Mutating a minibinder against a bacterial UPF0102 protein

The target is the bacterial UPF0102 protein GXX38_01340.

Target sequence: MSKNFFGRYGESLAEGFLKQKGYKIVDRNYRCKYGEIDLIAYDKKCLVFIEVKTRSSLAFSYPSEAITGLKKRKIIQTSLNYIKEKGLKDVNCRFDVISIVSSPQQLPGNELIELIKGAFDSTSCGYYL

Starting binder sequence: MSEVEKIKKAFREDLEFFMRENGLEENPEGLAILNDIKKATTLQDLGKIKAAMMSFFKRNYKQ

Predicted structure:
């Protein structure tokens, strides 16, 4: 359980943002024994696994530190399970992060949203996709 | 569904989840916020509710 108290709202914002960027959402909240993935989408031919992070303040720097090596490994393992479960072969994959800053002063819908394409890859954790 | 109604649904689900995860199902402040969500009709209403939810989460998050 992370500090993402706005899980549903954050995902809704992320989905809208991704659709505006041309992504096609194919799954939400995918879980298996290895972990979970917030959003799964296609960016053209690329299958993208997306982590959504919501912060309540701009008091700290960007969330590069927010995804530990253990968390990255869990996301990668879960993505491999997804690929196997769906019978997908020879797919190009990518791991994206959406960072949302939601403060009390911002009206709903005016949150700052950043998409970090390829925030990490499977080779950084010893996996080859 | 209108933008206001979509946000109300998301806020309600997030607050209910938080309250269940932290044993706060009968918490008077949480229940009052749920009622405010139910009554909300404008983005301005939801702005005040968002602020109240953020404060409630911060005070009641168990470490």

All structures and changes in binding described here are computational predictions, not experimental observations.

Round 1 makes the binder mutations I7V and D14Y, and the variant scores far below the starting design, our initial template. In the template's first helix, I7 packs against target Y9 and P108, while D14 hydrogen-bonds to the backbone of target G7, R8 and Y9. Valine shortens the former side chain, and tyrosine replaces a compact carboxylate with a bulky ring. The model cannot place the variant reliably, and either change could be responsible.

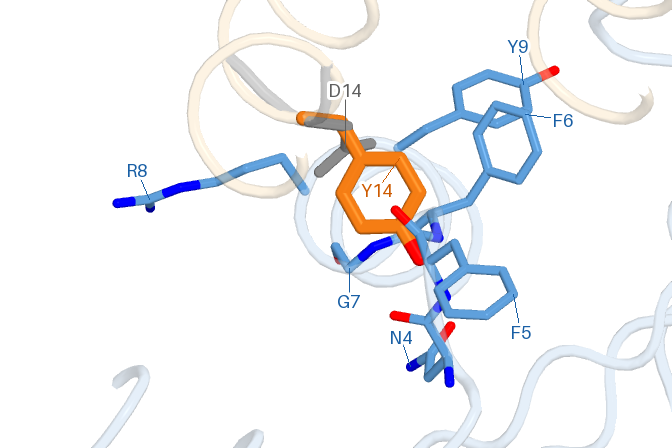
D14Y laid onto the template's pose near target F6, G7, R8 and Y9, with the old side chain gray, the new one orange and target residues blue. In every panel, a dashed line is a polar contact in that particular model; a bond that most other predictions lack is treated as absent in the text.

Round 2 combines L43I, A51L and F57L in the binder's third helix, and scores far below the template. Originally L43 grazes target L107 and P108, A51 rests on P104, and F57 lies against F5 and F6. Leucine at 57 gives up a ring beside these target aromatics, but no dependable pose emerges to show what that costs.

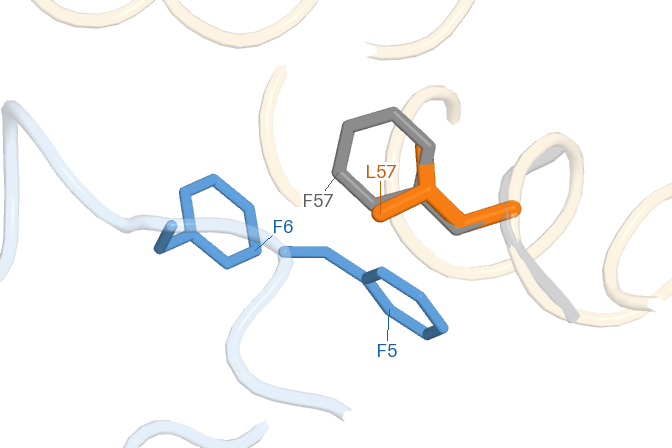
F57L laid onto the template's pose beside target F5 and F6.

In round 3, I7V with L46M leaves the binder much less likely to bind, by the model. Binder L46 only brushes target P108, which I7 packs against. Both mutations preserve hydrophobicity, yet the variant's placement is uncertain, hinting that shape matters here too.

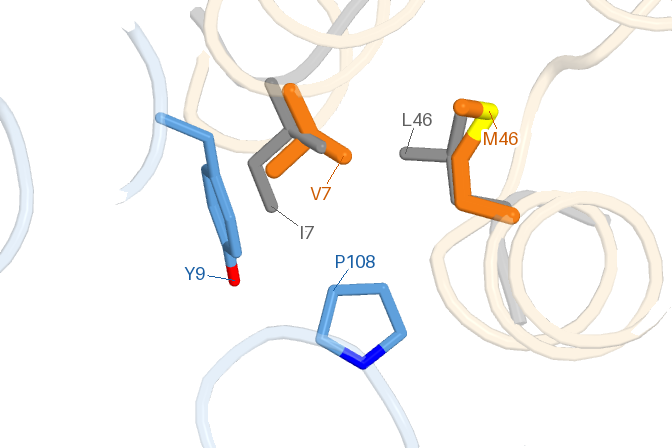
I7V and L46M with target Y9 and P108.

Round 4 pairs A51F with F57L and scores well below the template. The binder gains a ring where alanine meets target P104 and loses one beside target F5 and F6. Crowding and lost packing are both plausible, but there is no trustworthy pose to tell them apart.

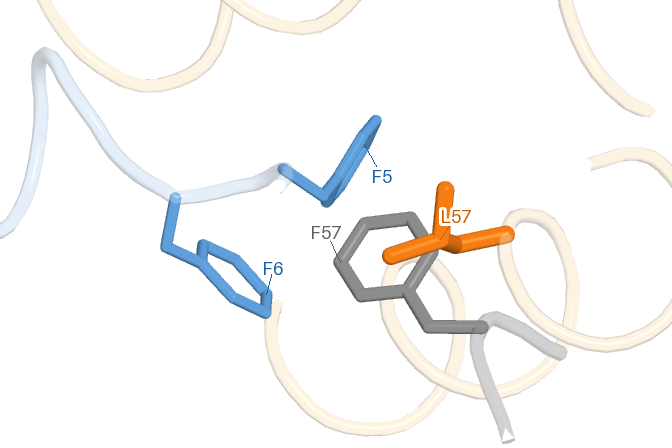
F57L beside target F5 and F6.

Round 5 tests A51L alone, and it scores below the template. The new contacts cannot be read with confidence, but this mutation is evidently unfavorable by itself. The space beside target P104 may suit only a small side chain.

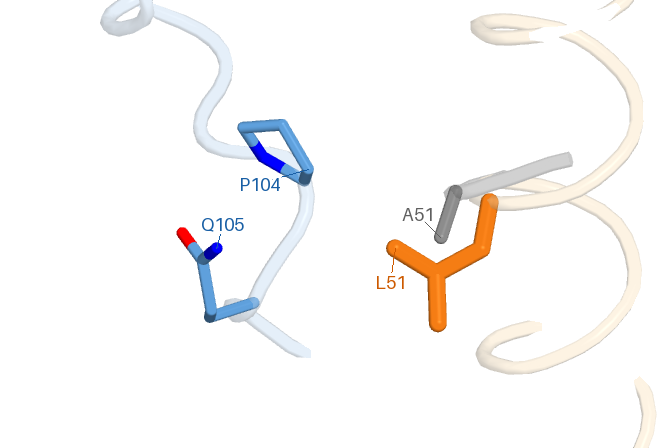
A51L near target P104 and Q105.

Round 6 makes Y61S, which the model finds more likely to bind. Y61, in the binder's tail, packs against target M1 and F5, whereas serine scarcely reaches F5. Reduced contact does not explain the gain. This variant becomes the template.

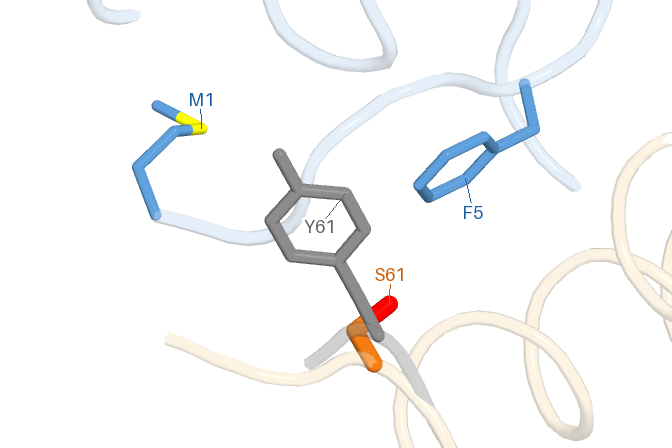
Y61S near target M1 and F5.

Round 7 puts A51L on the new template and scores far below it. Leucine meets target P104, as alanine does, but nearby binder M54 loses its packing against target S56 and S103. The extra bulk may hold this part of the helix away from the target.

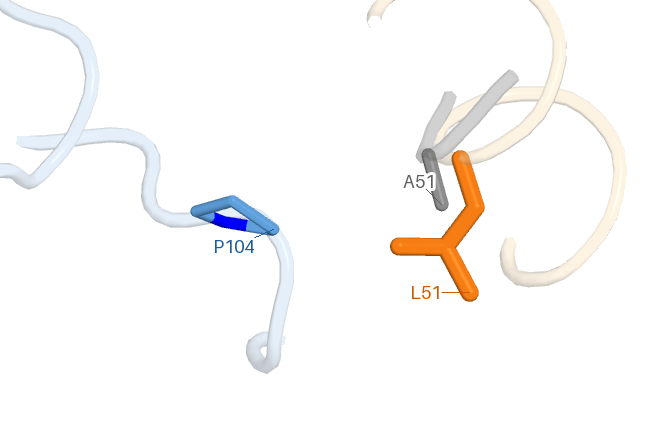
A51L beside target P104.

Round 8 introduces E25K, L43K and S61Y, and the combination scores above the template. Binder position 25, in a loop, makes no lasting target contact with either side chain. K43 skims target L107 and P108 as leucine does, and also G109. The restored Y61 packs against target K3 and F5. Since removing this tyrosine helped earlier, its value may depend on context, and no single mutation can take the credit. All three carry forward.

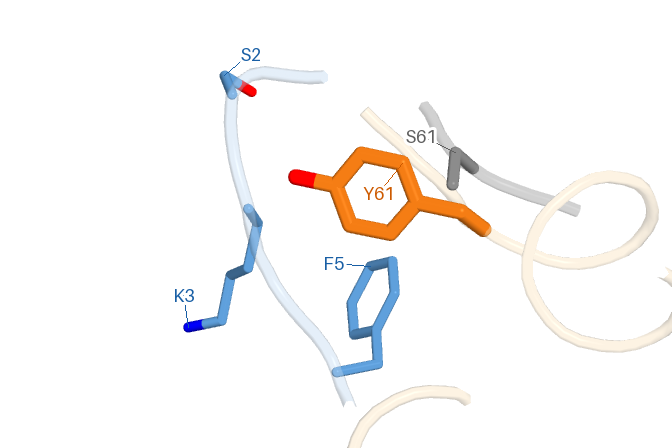
S61Y near target S2, K3 and F5.

With N22Q and M54F, round 9 is more likely to bind, by the model. Binder position 22 has no steady target contact before or after. F54 keeps methionine's contacts with target F6, S103 and P104 and also reaches S56, while binder K50 gains packing against target F6. A broad, rigid ring may fill this space better, although M54F is not tested alone. This design is the new template.

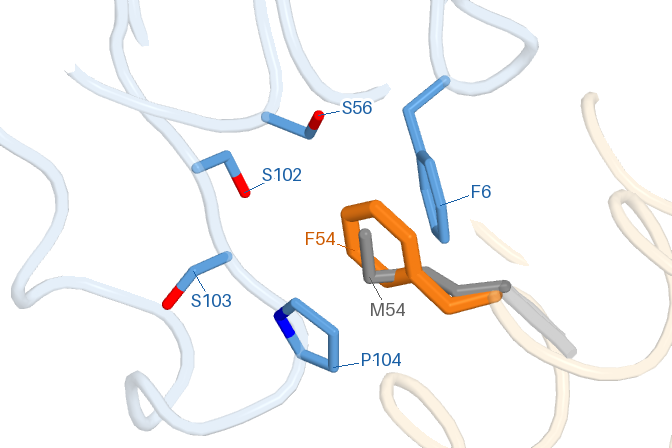
M54F among target F6, S56, S103 and P104.

Round 10 makes D14E and scores far below the template. Glutamate keeps the hydrogen bonds to the target backbone at G7, R8 and Y9, but stops packing against G7. Binder F17 gains contact with target R8, while binder A10 and E13 lose theirs, including the E13 salt bridge. The charge is unchanged, so the added length probably disturbs the fit.

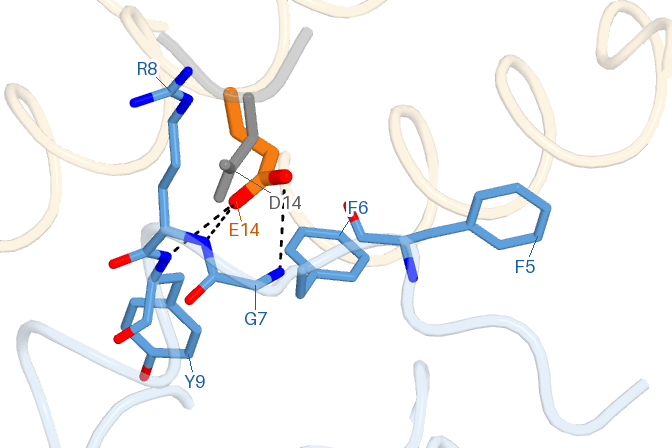
D14E beside target F6, G7, R8 and Y9.

Round 11 combines E13D, G47P and A51L, giving a variant much less likely to bind, by the model. Aspartate shortens the binder side chain that pairs with target R8. Proline, a helix breaker, replaces a glycine lightly touching target P104, L107 and P108, and A51L is already unfavorable alone. With no convincing pose, their shares remain unknown.

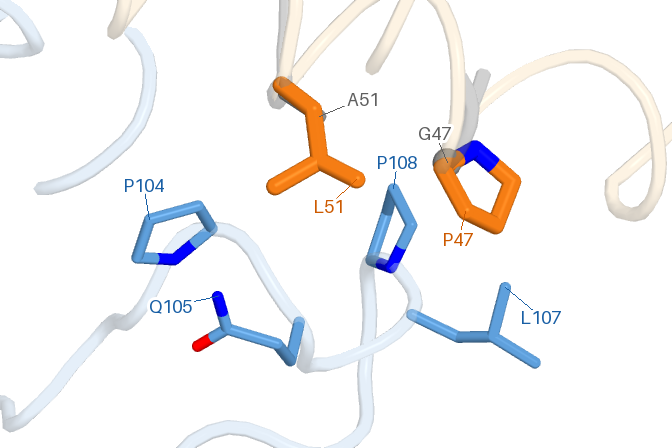
G47P and A51L laid onto the template's pose near target P104, L107 and P108.

In round 12, E3D with D14N scores far below the template. Binder position 3 loses a faint contact with target G109. N14 hydrogen-bonds to the target backbone at F5, R8 and Y9, no longer at G7, and packing is lost between binder I7 and target Y9, A10 and R8, and F11 and F6. Target G7 to Y9 begin a helix, where exposed backbone NH groups generally welcome a negative charge. Neutral asparagine may serve less well, though E3D could contribute.

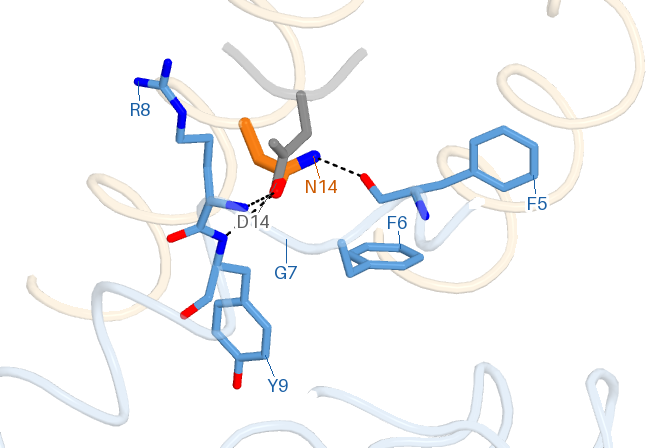
D14N beside target F5, G7, R8 and Y9.

Round 13 tries F54Y, which scores about level with the template. Tyrosine retains the packing on target F6, S103 and P104, drops S56, and adds a hydrogen bond to the backbone of target S102. That bond may merely offset the lost contact and the cost of shielding a hydroxyl from water. The template keeps F54.

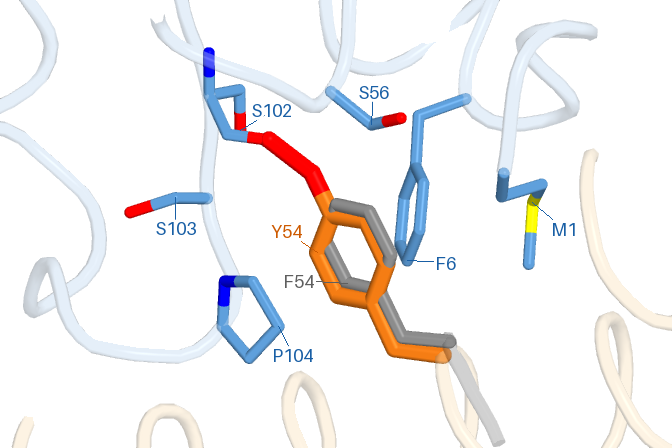
F54Y among target F6, S56, S102, S103 and P104.

Round 14 makes F11Y, and the model rates it far less likely to bind. Both rings pack against target F6, Y9 and P108, but binder D14 now meets target F5, and binder E13 loses its salt bridge with target R8. The hydroxyl may fit poorly in this hydrophobic cluster and nudge the first helix.

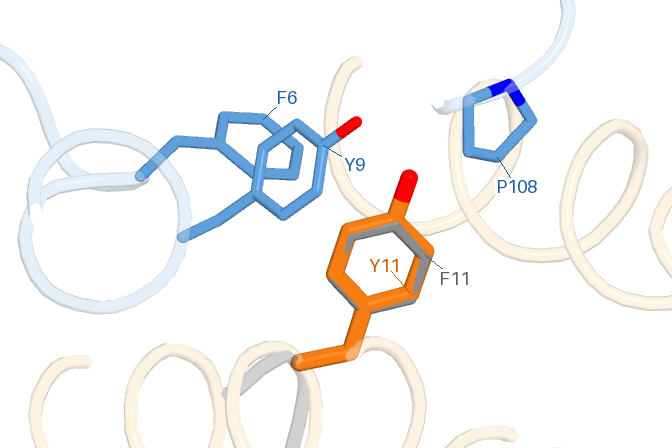
F11Y among target F6, Y9 and P108.

Round 15 pairs D14N with Y61F and scores a long way below the template. The binder loses the charge facing target G7 to Y9 and the hydroxyl of the ring lying on target K3 and F5. The pose is unresolved, but the result agrees with the other variants that replace D14.

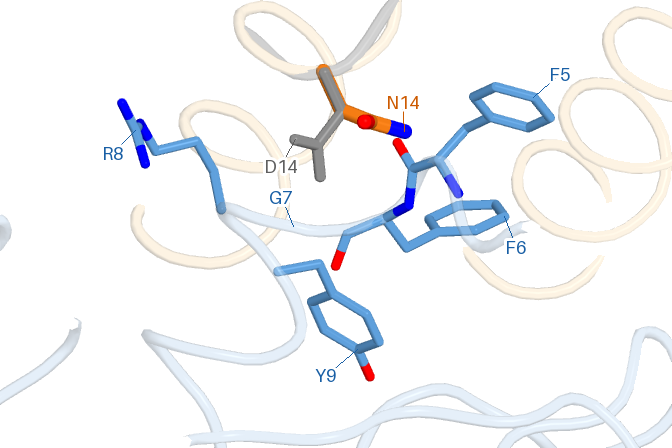
D14N laid onto the template's pose near target G7, R8 and Y9.

F11D, K43W and G47M together, in round 16, make binding far less likely, by the model. Aspartate puts a charge where binder F11 packs among target F6, Y9 and P108. Tryptophan replaces K43, which in this template hydrogen-bonds to the backbone of target P108, and methionine adds bulk beside that same loop. No reliable complex is found, and any of them could contribute.

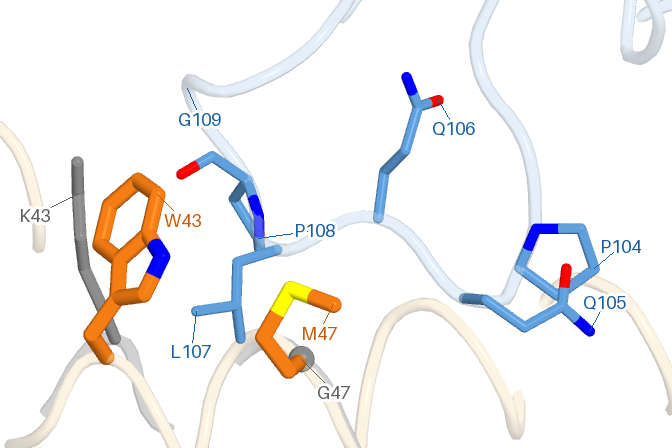
K43W and G47M laid onto the template's pose near target P104, L107 and P108.

Round 17 makes F18L and scores far below the template. Leucine still packs against target F5, and binder F54 gains contact with target L58. These contacts do not account for the drop, though a flat ring may suit F5 better than a branched chain.

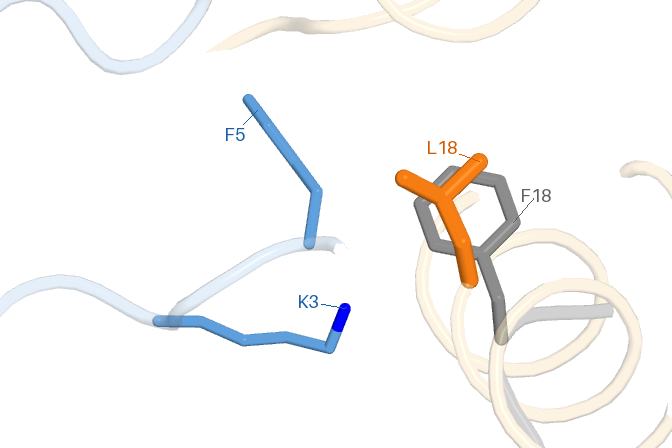
F18L near target K3 and F5.

Round 18 combines E13R, G47L and Y61S, and scores below the template. Binder R13 replaces the salt bridge to target R8 with neighboring positive charges, and S61 gives up tyrosine's packing on target K3 and F5. L47 packs against target Q105, L107 and P108, and binder E21 gains a salt bridge with target K3. Repulsion may outweigh these additions, but the effects are not separated.

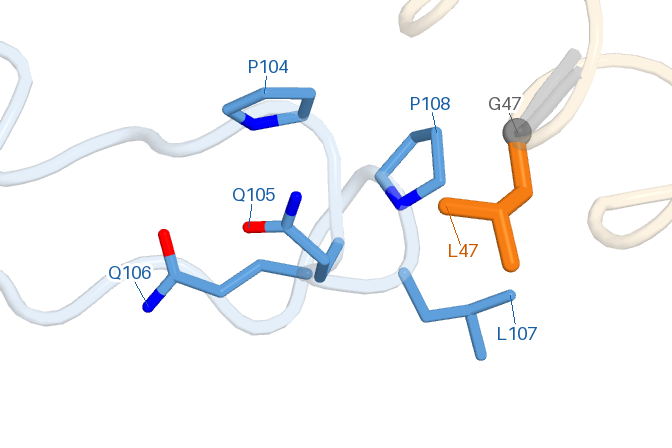
G47L beside target Q105, L107 and P108.

The best design is the template from round 9, carrying N22Q, E25K, L43K and M54F, with Y61 restored. It scores far above the starting design, and its predicted interface is confident.

Final binder sequence: MSEVEKIKKAFREDLEFFMREQGLKENPEGLAILNDIKKATTKQDLGKIKAAMFSFFKRNYKQ

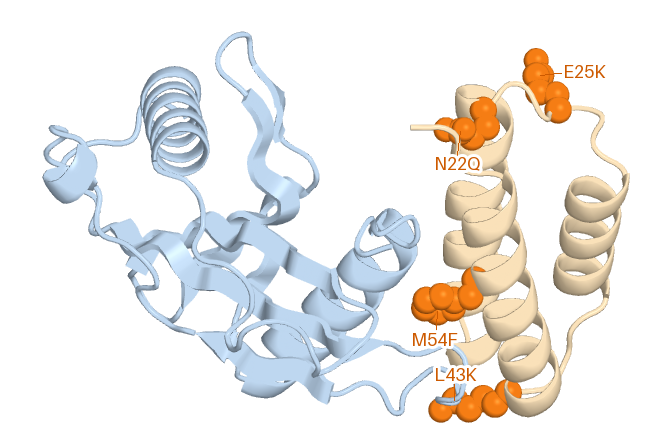
The whole final complex, with the target pale blue, the binder pale orange and side chains that differ from the start as orange spheres.

The predictions favor a binder that surrounds target F5, F6 and Y9 with hydrophobic side chains and meets the start of the target's helix with a short acid. In the binder's first helix, that means aspartate at 14 against the G7 to Y9 backbone, phenylalanine at 11 and 18, isoleucine at 7, and glutamate at 13 to pair with target R8. Even the conservative D14E, F11Y and F18L score far lower alone, while the evidence for 7 and 13 comes from combined mutations.

In the binder's third helix, the predictions favor a small residue at 51 beside target P104 and accept phenylalanine or tyrosine at 54. M53 and F57 cover target F6, with F57 also meeting F5. K50, never varied, hydrogen-bonds to target S102 and the S103 and Q106 backbone and pairs with E111, while K43 reaches the P108 backbone. Position 61 shows no consistent preference. By the model, the changes to avoid are added length or lost charge at 14, a polar group at 11, loss of the ring at 18, and bulk at 51.